The target is a carrier domain-containing protein.

Target sequence: MSDILKKLQPIFQDIFEDDELLITAESNAATVEDWDSLAHITLIFAIEQEFEIKFALGELEAMKNVGDMVELMQTKLSE

Starting minibinder sequence: GYQDAIDDLRRRAEAIPEIRDYIEVGVLPMNGKPEFILRVDKESEGLTFMVAVDADGRAKLLPAKELTDEQQRIADRALDAAYAARDAWLANQ

Folding the sequences together gives this model.
């Protein structure tokens, strides 16, 4: 699996307080317990800080799952 | 969509003179409900933060620390703007 997805695992596990949580490209707010609105923005902020990237709010609106997130991150990291 | 809510939040945030020219606003759908987001990035004064208020009235200020008392007061006004936009949205549902 993508190196980015591997690096995302501990961030998700920390935010959702679940060291057993495993995230896939298909994971989203409907499939992950407790992925509510505030968890979402907290997660986004943590990712921005860890990877030193920024998501435009329109990009966040278009994101449907973690696979979309990884794809967007790949683009931003290669700039 | 949420364009009217975005415009309302932007107007409220722009009424705070210390951040007016340094804001990005958004209203993100989460589980069919809006999350009101105001991001401030005024690097020249070290004033960088994000506030979020969800439809249920829960809120977050990120980062949770590192603001001076004056900056915290500014962030609190930003948070009040997000709450007010959420309240206005609720009144129109």
């Amino acid at each position: 699996m993508s190196d980015i997805l591997k690096k995302l695992q501990p961030i998700f596990q920390d935010i959702f307080e679940d060291d057993e949580l495993l995230i896939t490209a298909e994971s989203n707010a409907a499939t992950v317990e407790d992925w509510d609105s505030l968890a979402h923005i907290t997660l986004i902020f943590a990712i921005e800080q860890e990877f030193e990237i920024k998501f435009a709010l329109g990009e966040l609106e278009a994101m449907k799952n973690v696979g979309d997130m990884v794809e967007l991150m790949q683009t931003k990291l290669s700039e | 969509g949420y364009q009217d809510a975005i415009d309302d939040l932007r107007r409220r945030a722009e009424a705070i003179p210390e951040i007016r020219d340094y804001i990005e606003v958004g209203v993100l759908p989460m589980n069919g409900k809006p999350e009101f987001i105001l991001r401030v990035d005024k690097e020249s004064e070290g004033l960088t933060f994000m506030v979020a208020v969800d439809a249920d009235g829960r809120a977050k200020l990120l980062p949770a620390k590192e603001l001076t008392d004056e900056q915290q007061r500014i962030a609190d006004r930003a948070l009040d703007a997000a709450y007010a936009a959420r309240d206005a949205w609720l009144a129109n549902q």

All structures and binding effects here are computed predictions, not experimental measurements.

## Variant 1: Asn31Leu

Q: Asn31, in a binder loop, only grazes the target's Ala29 and Trp35. Would Asn31Leu help or hurt the interaction?

A: Neither, really, in the prediction. Leucine settles against target Ala29, but that small nonpolar contact seems to add little. The parent, meaning the best design so far, remains the starting sequence.

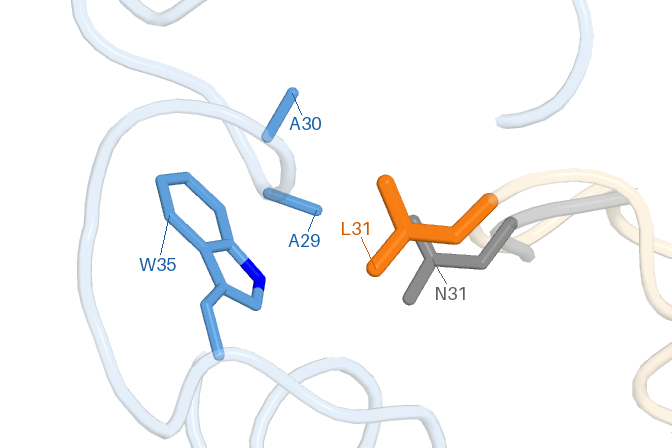
Asn31Leu is shown with the old side chain in gray, the new one in orange, and target Ala29, Ala30 and Trp35 in blue. Only one of the repeated predictions is pictured each time, with dashes for its possible hydrogen bonds; the text follows the consensus of the predictions, so the two can differ.

## Variant 2: Glu24Ile

Q: Glu24, on the binder's first strand, lies against target Leu57 and hydrogen-bonds to its backbone. How does Glu24Ile compare with the parent in affinity?

A: It is predicted to fall short and is dropped. Isoleucine's side chain cannot hydrogen-bond and finds no lasting target contact, so losing touch with Leu57 altogether may be the cost.

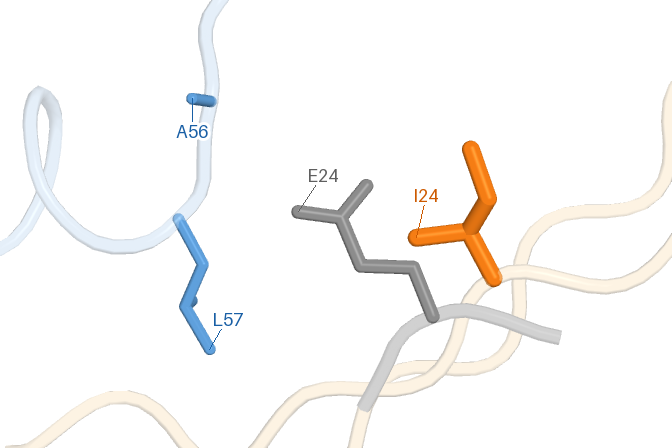
Glu24Ile is shown with target Ala56 and Leu57.

## Variant 3: Pro29Val

Q: Pro29, on the binder's first strand, brushes target Glu61. Is Pro29Val positive, negative or null for affinity?

A: Positive, by prediction, and this variant becomes the parent. Valine is just as marginal a contact for Glu61, but binder Met30 now meets target Trp35, and binder Leu62 meets target Thr42. Valine suits a strand better than proline does, so it may help indirectly by letting the sheet settle.

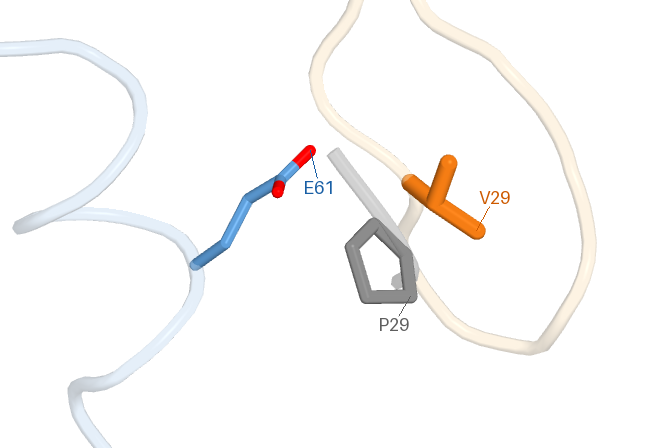
Pro29Val is shown with target Glu61.

## Variant 4: Leu28Val

Q: Leu28, on the binder's first strand, rests against target Leu60 and Glu61. Does Leu28Val compromise recognition?

A: No, modelled recognition is about the same, and the parent stands. Valine touches target Leu57 and Glu61, while binder Met30 loses target Trp35. A smaller hydrophobic side chain apparently serves about as well.

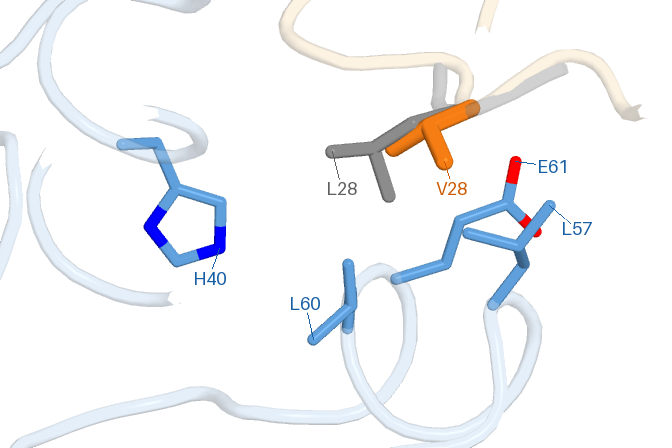
Leu28Val is shown with target His40, Leu57, Leu60 and Glu61.

## Variant 5: Val27Lys

Q: Val27, on the binder's first strand, scarcely reaches target Leu57 and Glu61. Would Val27Lys be preferred over the parent for engaging the target?

A: No; neither is predicted to bind better, so valine stays. Lysine remains at the fringe and forms no salt bridge with Glu61. Binder Leu28 gains contact with target His40 and Ile41, and binder Glu35 hydrogen-bonds to target Ser37, without evident benefit.

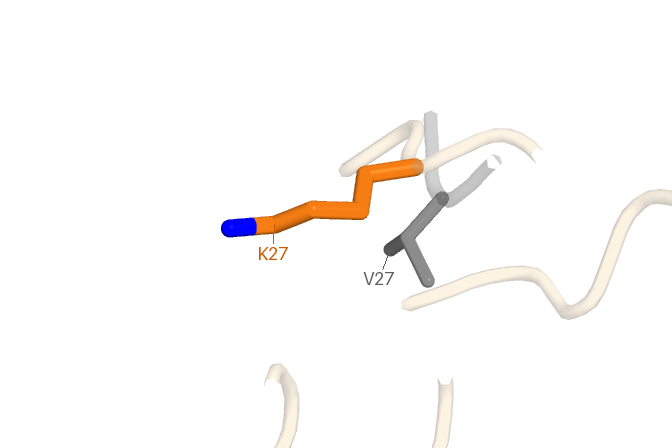
Val27Lys is shown with no target residue near enough to draw.

## Variant 6: Ala64Thr

Q: Ala64, in a binder loop, lightly touches target Phe45 and Gln49. Would Ala64Thr help or hurt the interaction?

A: It hurts predicted binding and is set aside. Threonine makes fuller contact with both residues, so the contacts do not explain the loss. Its branched side chain may fit the loop less comfortably.

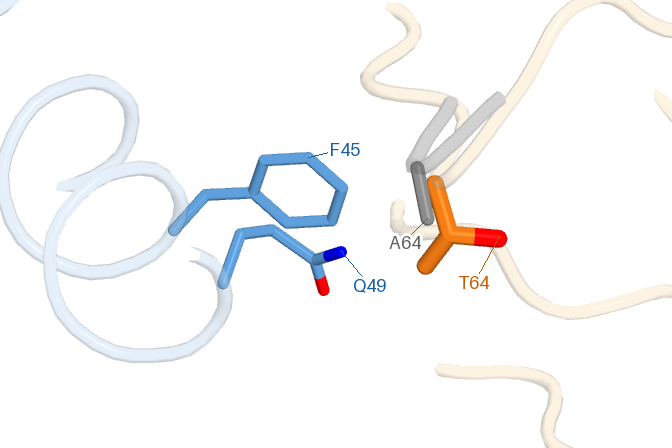
Ala64Thr is shown with target Phe45 and Gln49.

## Variant 7: Arg39Ala

Q: Arg39, on the binder's second strand, forms a salt bridge with target Glu48 and a hydrogen bond to the backbone of target Phe55. How does Arg39Ala compare with the parent?

A: Its computed affinity falls short, so arginine stays. Alanine has no stable target contact, and binder Ile37 also loses target Leu57. Arginine's reach and positive charge probably anchor this part of the sheet.

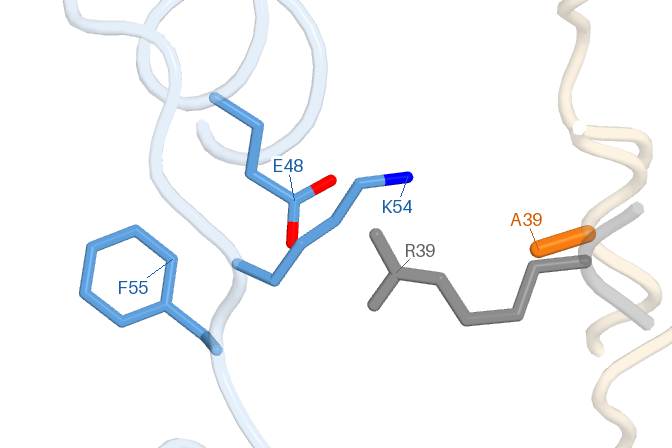
Arg39Ala is shown with target Glu48, Lys54 and Phe55.

## Variant 8: Lys60Val

Q: Lys60, on the binder's fourth strand, leans on target Leu38. Does Lys60Val rate as positive, negative or null for affinity?

A: Positive, the prediction says, and Lys60Val joins Pro29Val in the parent. Valine keeps the Leu38 contact, and binder Glu35 and Asp54 now reach that leucine too. A compact, nonpolar, strand-favoring residue is plausibly a better neighbor for it than a flexible, charged one.

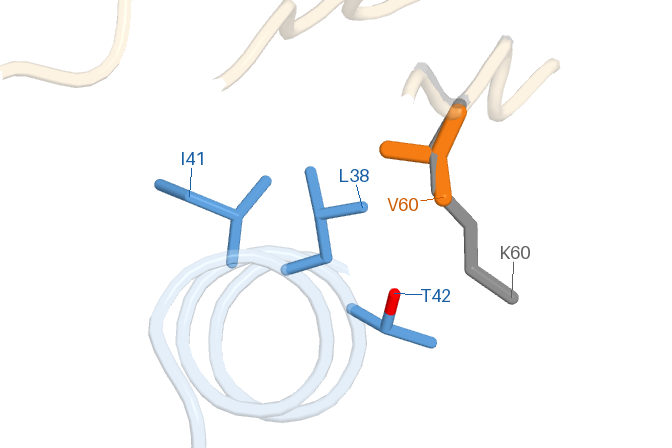
Lys60Val is shown with target Leu38, Ile41 and Thr42.

## Variant 9: Asp41Arg

Q: Asp41, on the binder's second strand, makes a salt bridge with target Lys54. Does Asp41Arg compromise recognition?

A: Yes, predicted recognition suffers, and aspartate is retained. Arginine lies against Lys54, bringing positive charges together. Turning attraction into repulsion is the likely cause.

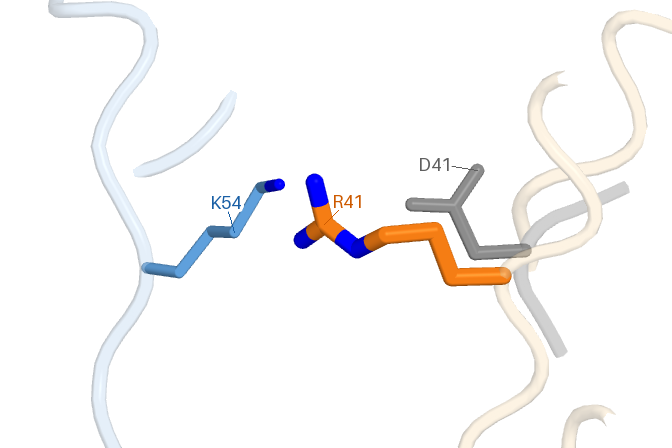
Asp41Arg is shown with target Lys54.

## Variant 10: Glu35Ala

Q: Glu35, on the binder's second strand, contacts target Ser37 and Leu38 and hydrogen-bonds to the latter's backbone. Would Glu35Ala be preferred over the parent?

A: Yes, it is expected to bind better, and the replacement is carried forward. Alanine only skims target Ser37 and Ile41, but binder Leu28 gains contact with target Ser37 and His40, and binder Glu24 with target Leu57. Removing a long, charged side chain may let the surrounding surfaces fit together, outweighing the lost hydrogen bond.

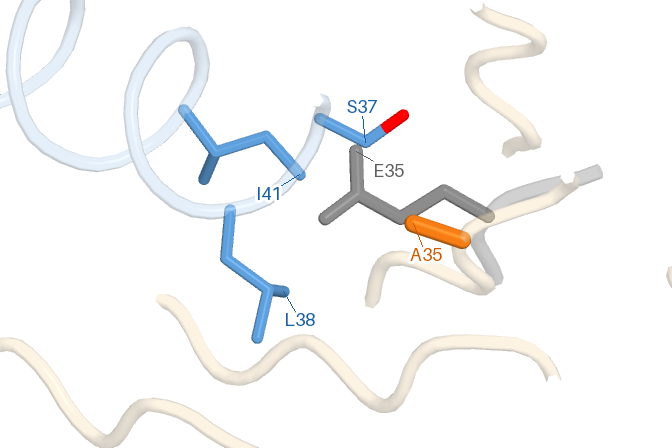
Glu35Ala is shown with target Ser37, Leu38 and Ile41.

## Variant 11: Asp54Met

Q: Asp54, on the binder's third strand, sits against target Leu38. Would Asp54Met help or hurt the interaction?

A: It is predicted to hurt and is not kept. Methionine touches target Ser37 as well as Leu38, so lost contact is not the explanation. A short polar side chain may be better suited to this spot at the start of a target helix.

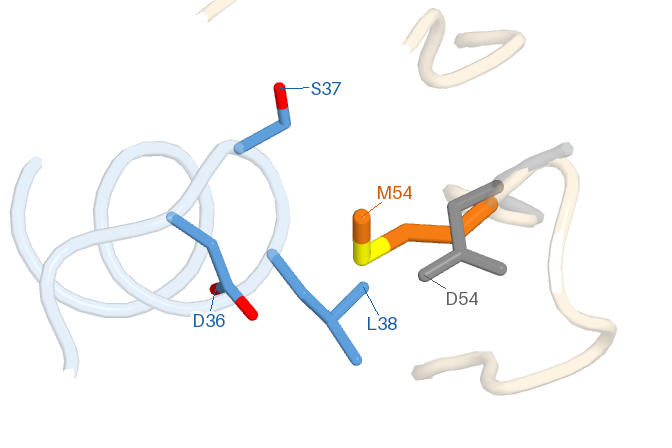
Asp54Met is shown with target Asp36, Ser37 and Leu38.

## Variant 12: Leu28Tyr

Q: Binder Leu28 now nestles among target Ser37, His40, Ile41, Leu60 and Glu61. How does Leu28Tyr compare with the parent in affinity?

A: The two match closely in the prediction, so leucine stays. Tyrosine keeps the same neighbors, and the backbone of binder Val29 gains a hydrogen bond to target Glu61. However, binder Met30 loses target His40, and binder Asp41 loses its salt bridge with target Lys54. These changes may cancel out.

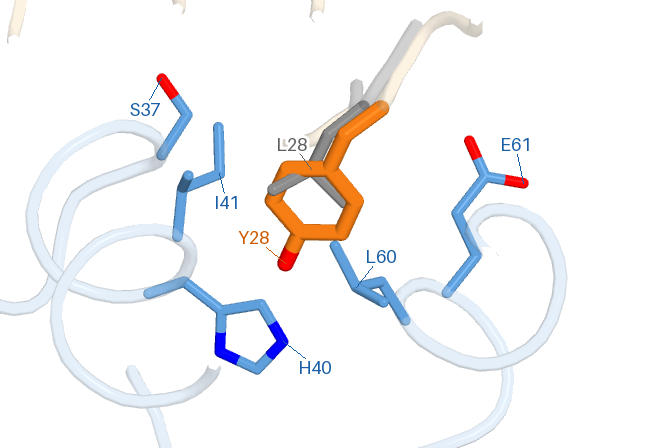
Leu28Tyr is shown with target Ser37, His40, Ile41, Leu60 and Glu61.

## Variant 13: Leu62Tyr

Q: Leu62, on the binder's fourth strand, covers target Ile41, Thr42 and Phe45. Is Leu62Tyr positive, negative or null for affinity?

A: Negative, as computed, and the parent is unchanged. Tyrosine contacts Thr42 and Phe45 and adds a hydrogen bond to Thr42, but gives up Ile41. The polar bond probably cannot make up for leucine's fit on this largely hydrophobic helix face.

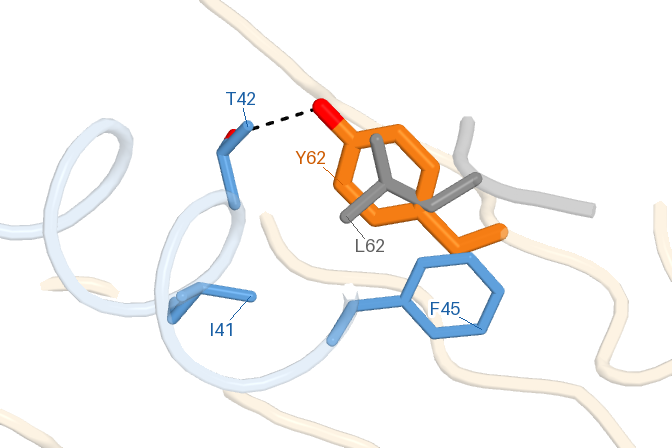
Leu62Tyr is shown with target Ile41, Thr42 and Phe45.

## Variant 14: Glu24Asp

Q: Binder Glu24 both touches target Leu57 and hydrogen-bonds to its backbone in the current parent. Does Glu24Asp compromise recognition?

A: No, predicted recognition is essentially unaffected, and glutamate stays. The shorter aspartate loses the hydrogen bond but still rests against Leu57. Together with Glu24Ile, this suggests that the contact, or an acidic side chain, matters more than that particular bond.

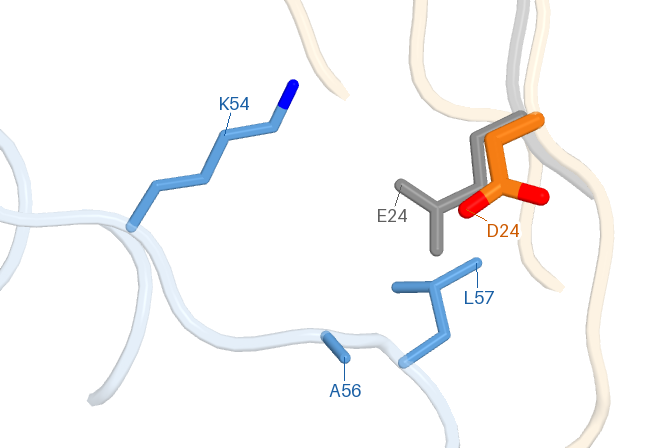
Glu24Asp is shown with target Lys54, Ala56 and Leu57.

## Variant 15: Arg58Asn

Q: Arg58, on the binder's fourth strand, forms a salt bridge with target Asp36. Would Arg58Asn be preferred over the parent?

A: No; neither binds better in the model, and the parent stands. Asparagine gives up the salt bridge and merely brushes target Leu38. That charge pair seems to contribute little, perhaps because water competes for both partners.

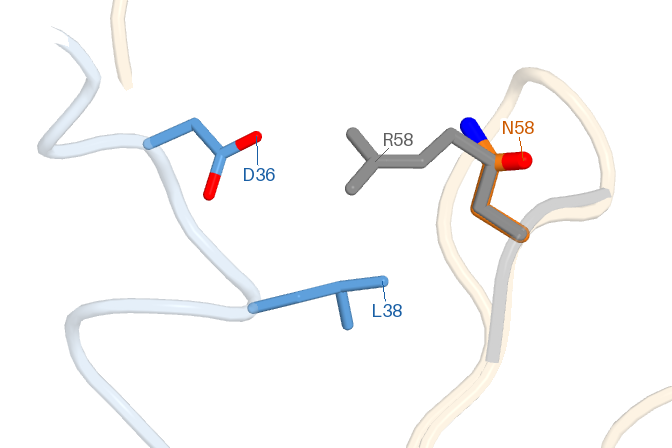
Arg58Asn is shown with target Asp36 and Leu38.

## Variant 16: Asp54Ile

Q: Binder Asp54 still lies against target Leu38. Would Asp54Ile help or hurt the interaction?

A: It hurts predicted binding greatly and is discarded. Like methionine, isoleucine contacts target Ser37 and Leu38, but this time binder Leu28 loses Ser37. Both replacements trade a small charged group for hydrophobic bulk, and isoleucine's branching near the backbone may be especially hard to accommodate.

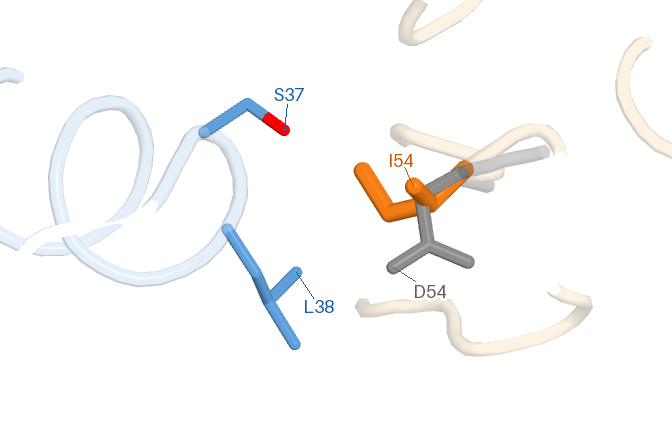
Asp54Ile is shown with target Ser37 and Leu38.

## Variant 17: Arg39Ala

Q: With Glu35Ala + Lys60Val now in the parent, binder Arg39 still bonds to target Glu48 and the Phe55 backbone, but also lies against the like-charged target Lys54. How does Arg39Ala compare in this setting?

A: It again falls short in predicted affinity and is dropped. Alanine holds none of these contacts. The salt bridge and hydrogen bond appear to outweigh any repulsion from Lys54.

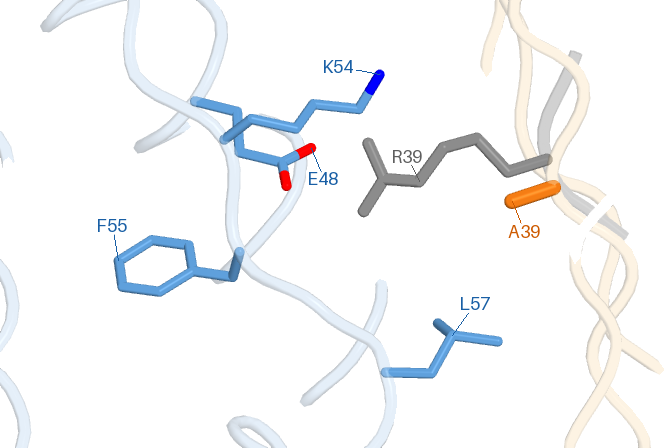
Arg39Ala is shown with target Glu48, Lys54, Phe55 and Leu57.

## Variant 18: Arg11Ala

Q: Arg11, in the binder's first helix, has no persistent contact with the target. Does Arg11Ala rate as positive, negative or null for affinity?

A: Null, going by the prediction, so the parent remains. Alanine does not engage the target either, as one would expect of a position outside the interface.

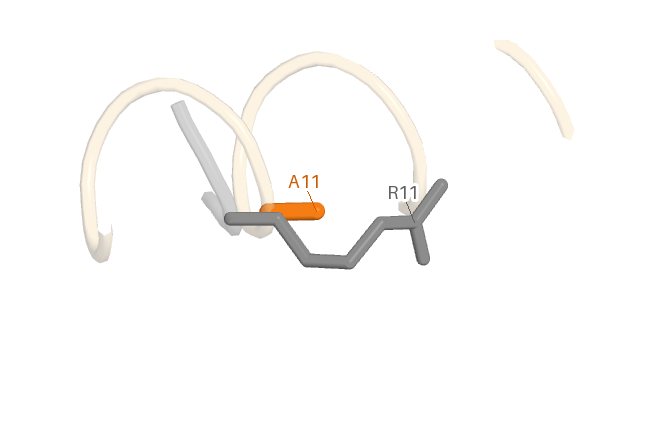
Arg11Ala is shown with no target residue near enough to draw.

## Variant 19: Val29Ala

Q: Binder Val29 has only a glancing contact with target Glu61. Does Val29Ala compromise recognition?

A: No, modelled recognition holds level, and valine stays. Alanine grazes target Ser37 and Glu61, while the backbones of binder Leu28, Met30 and Lys33 gain hydrogen bonds to Ser37 with no net advantage. The earlier gain at this position may owe more to removing proline than to adding valine.

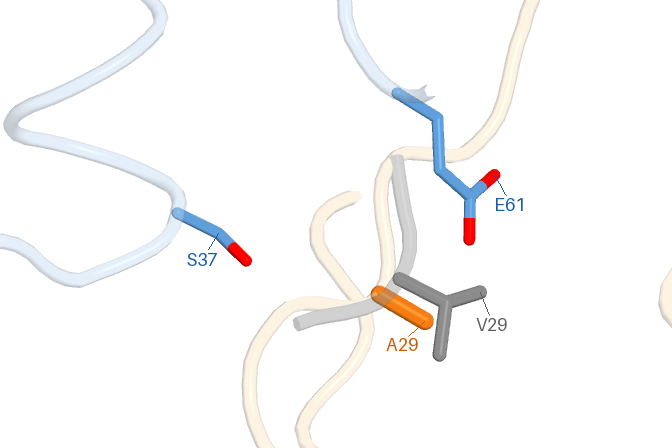
Val29Ala is shown with target Ser37 and Glu61.

## The best design and what the target wants

The best design carries Pro29Val + Glu35Ala + Lys60Val. It is predicted to bind far better than the start, and its interface is modelled with confidence.

Final sequence: GYQDAIDDLRRRAEAIPEIRDYIEVGVLVMNGKPAFILRVDKESEGLTFMVAVDADGRAVLLPAKELTDEQQRIADRALDAAYAARDAWLANQ

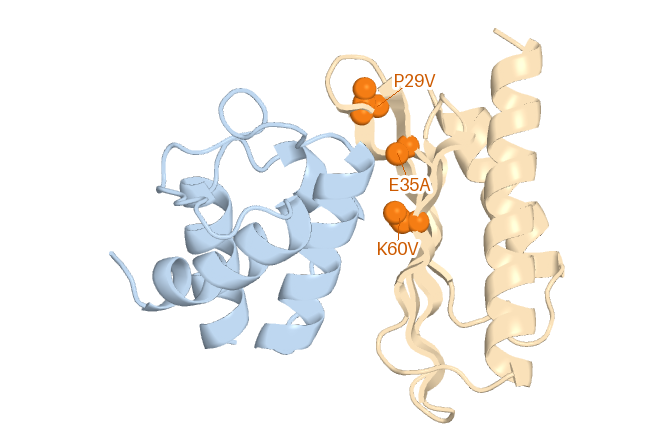
The final complex is shown with the target in pale blue, the binder in pale orange, and the side chains from Pro29Val + Glu35Ala + Lys60Val as orange spheres.

The predictions favor a hydrophobic sheet face over the target helix bearing Leu38, Ile41, Thr42 and Phe45. Binder Ile37, Met50, Ala52, Val60 and Leu62 supply it, with valine preferred to lysine at 60 and leucine to tyrosine at 62. Alongside, binder Leu28 and Met30 cover target Ser37 and His40, and position 28 also accepts valine or tyrosine. Binder positions 30, 37, 50 and 52 are never varied, so their roles are inferred from contacts alone.

Around that core, the predictions favor binder Arg39 reaching target Glu48 and the Phe55 backbone, binder Asp41 facing target Lys54, and an acidic residue at binder position 24 beside target Leu57. The salt bridge from binder Arg58 appears dispensable.

Elsewhere on the binder, they favor alanine at 35 and 64, aspartate at 54, and valine or alanine at 29. They disfavor proline at 29, a positive charge at 41 and hydrophobic bulk at 54, above all isoleucine, even though it touches more of the target than aspartate does.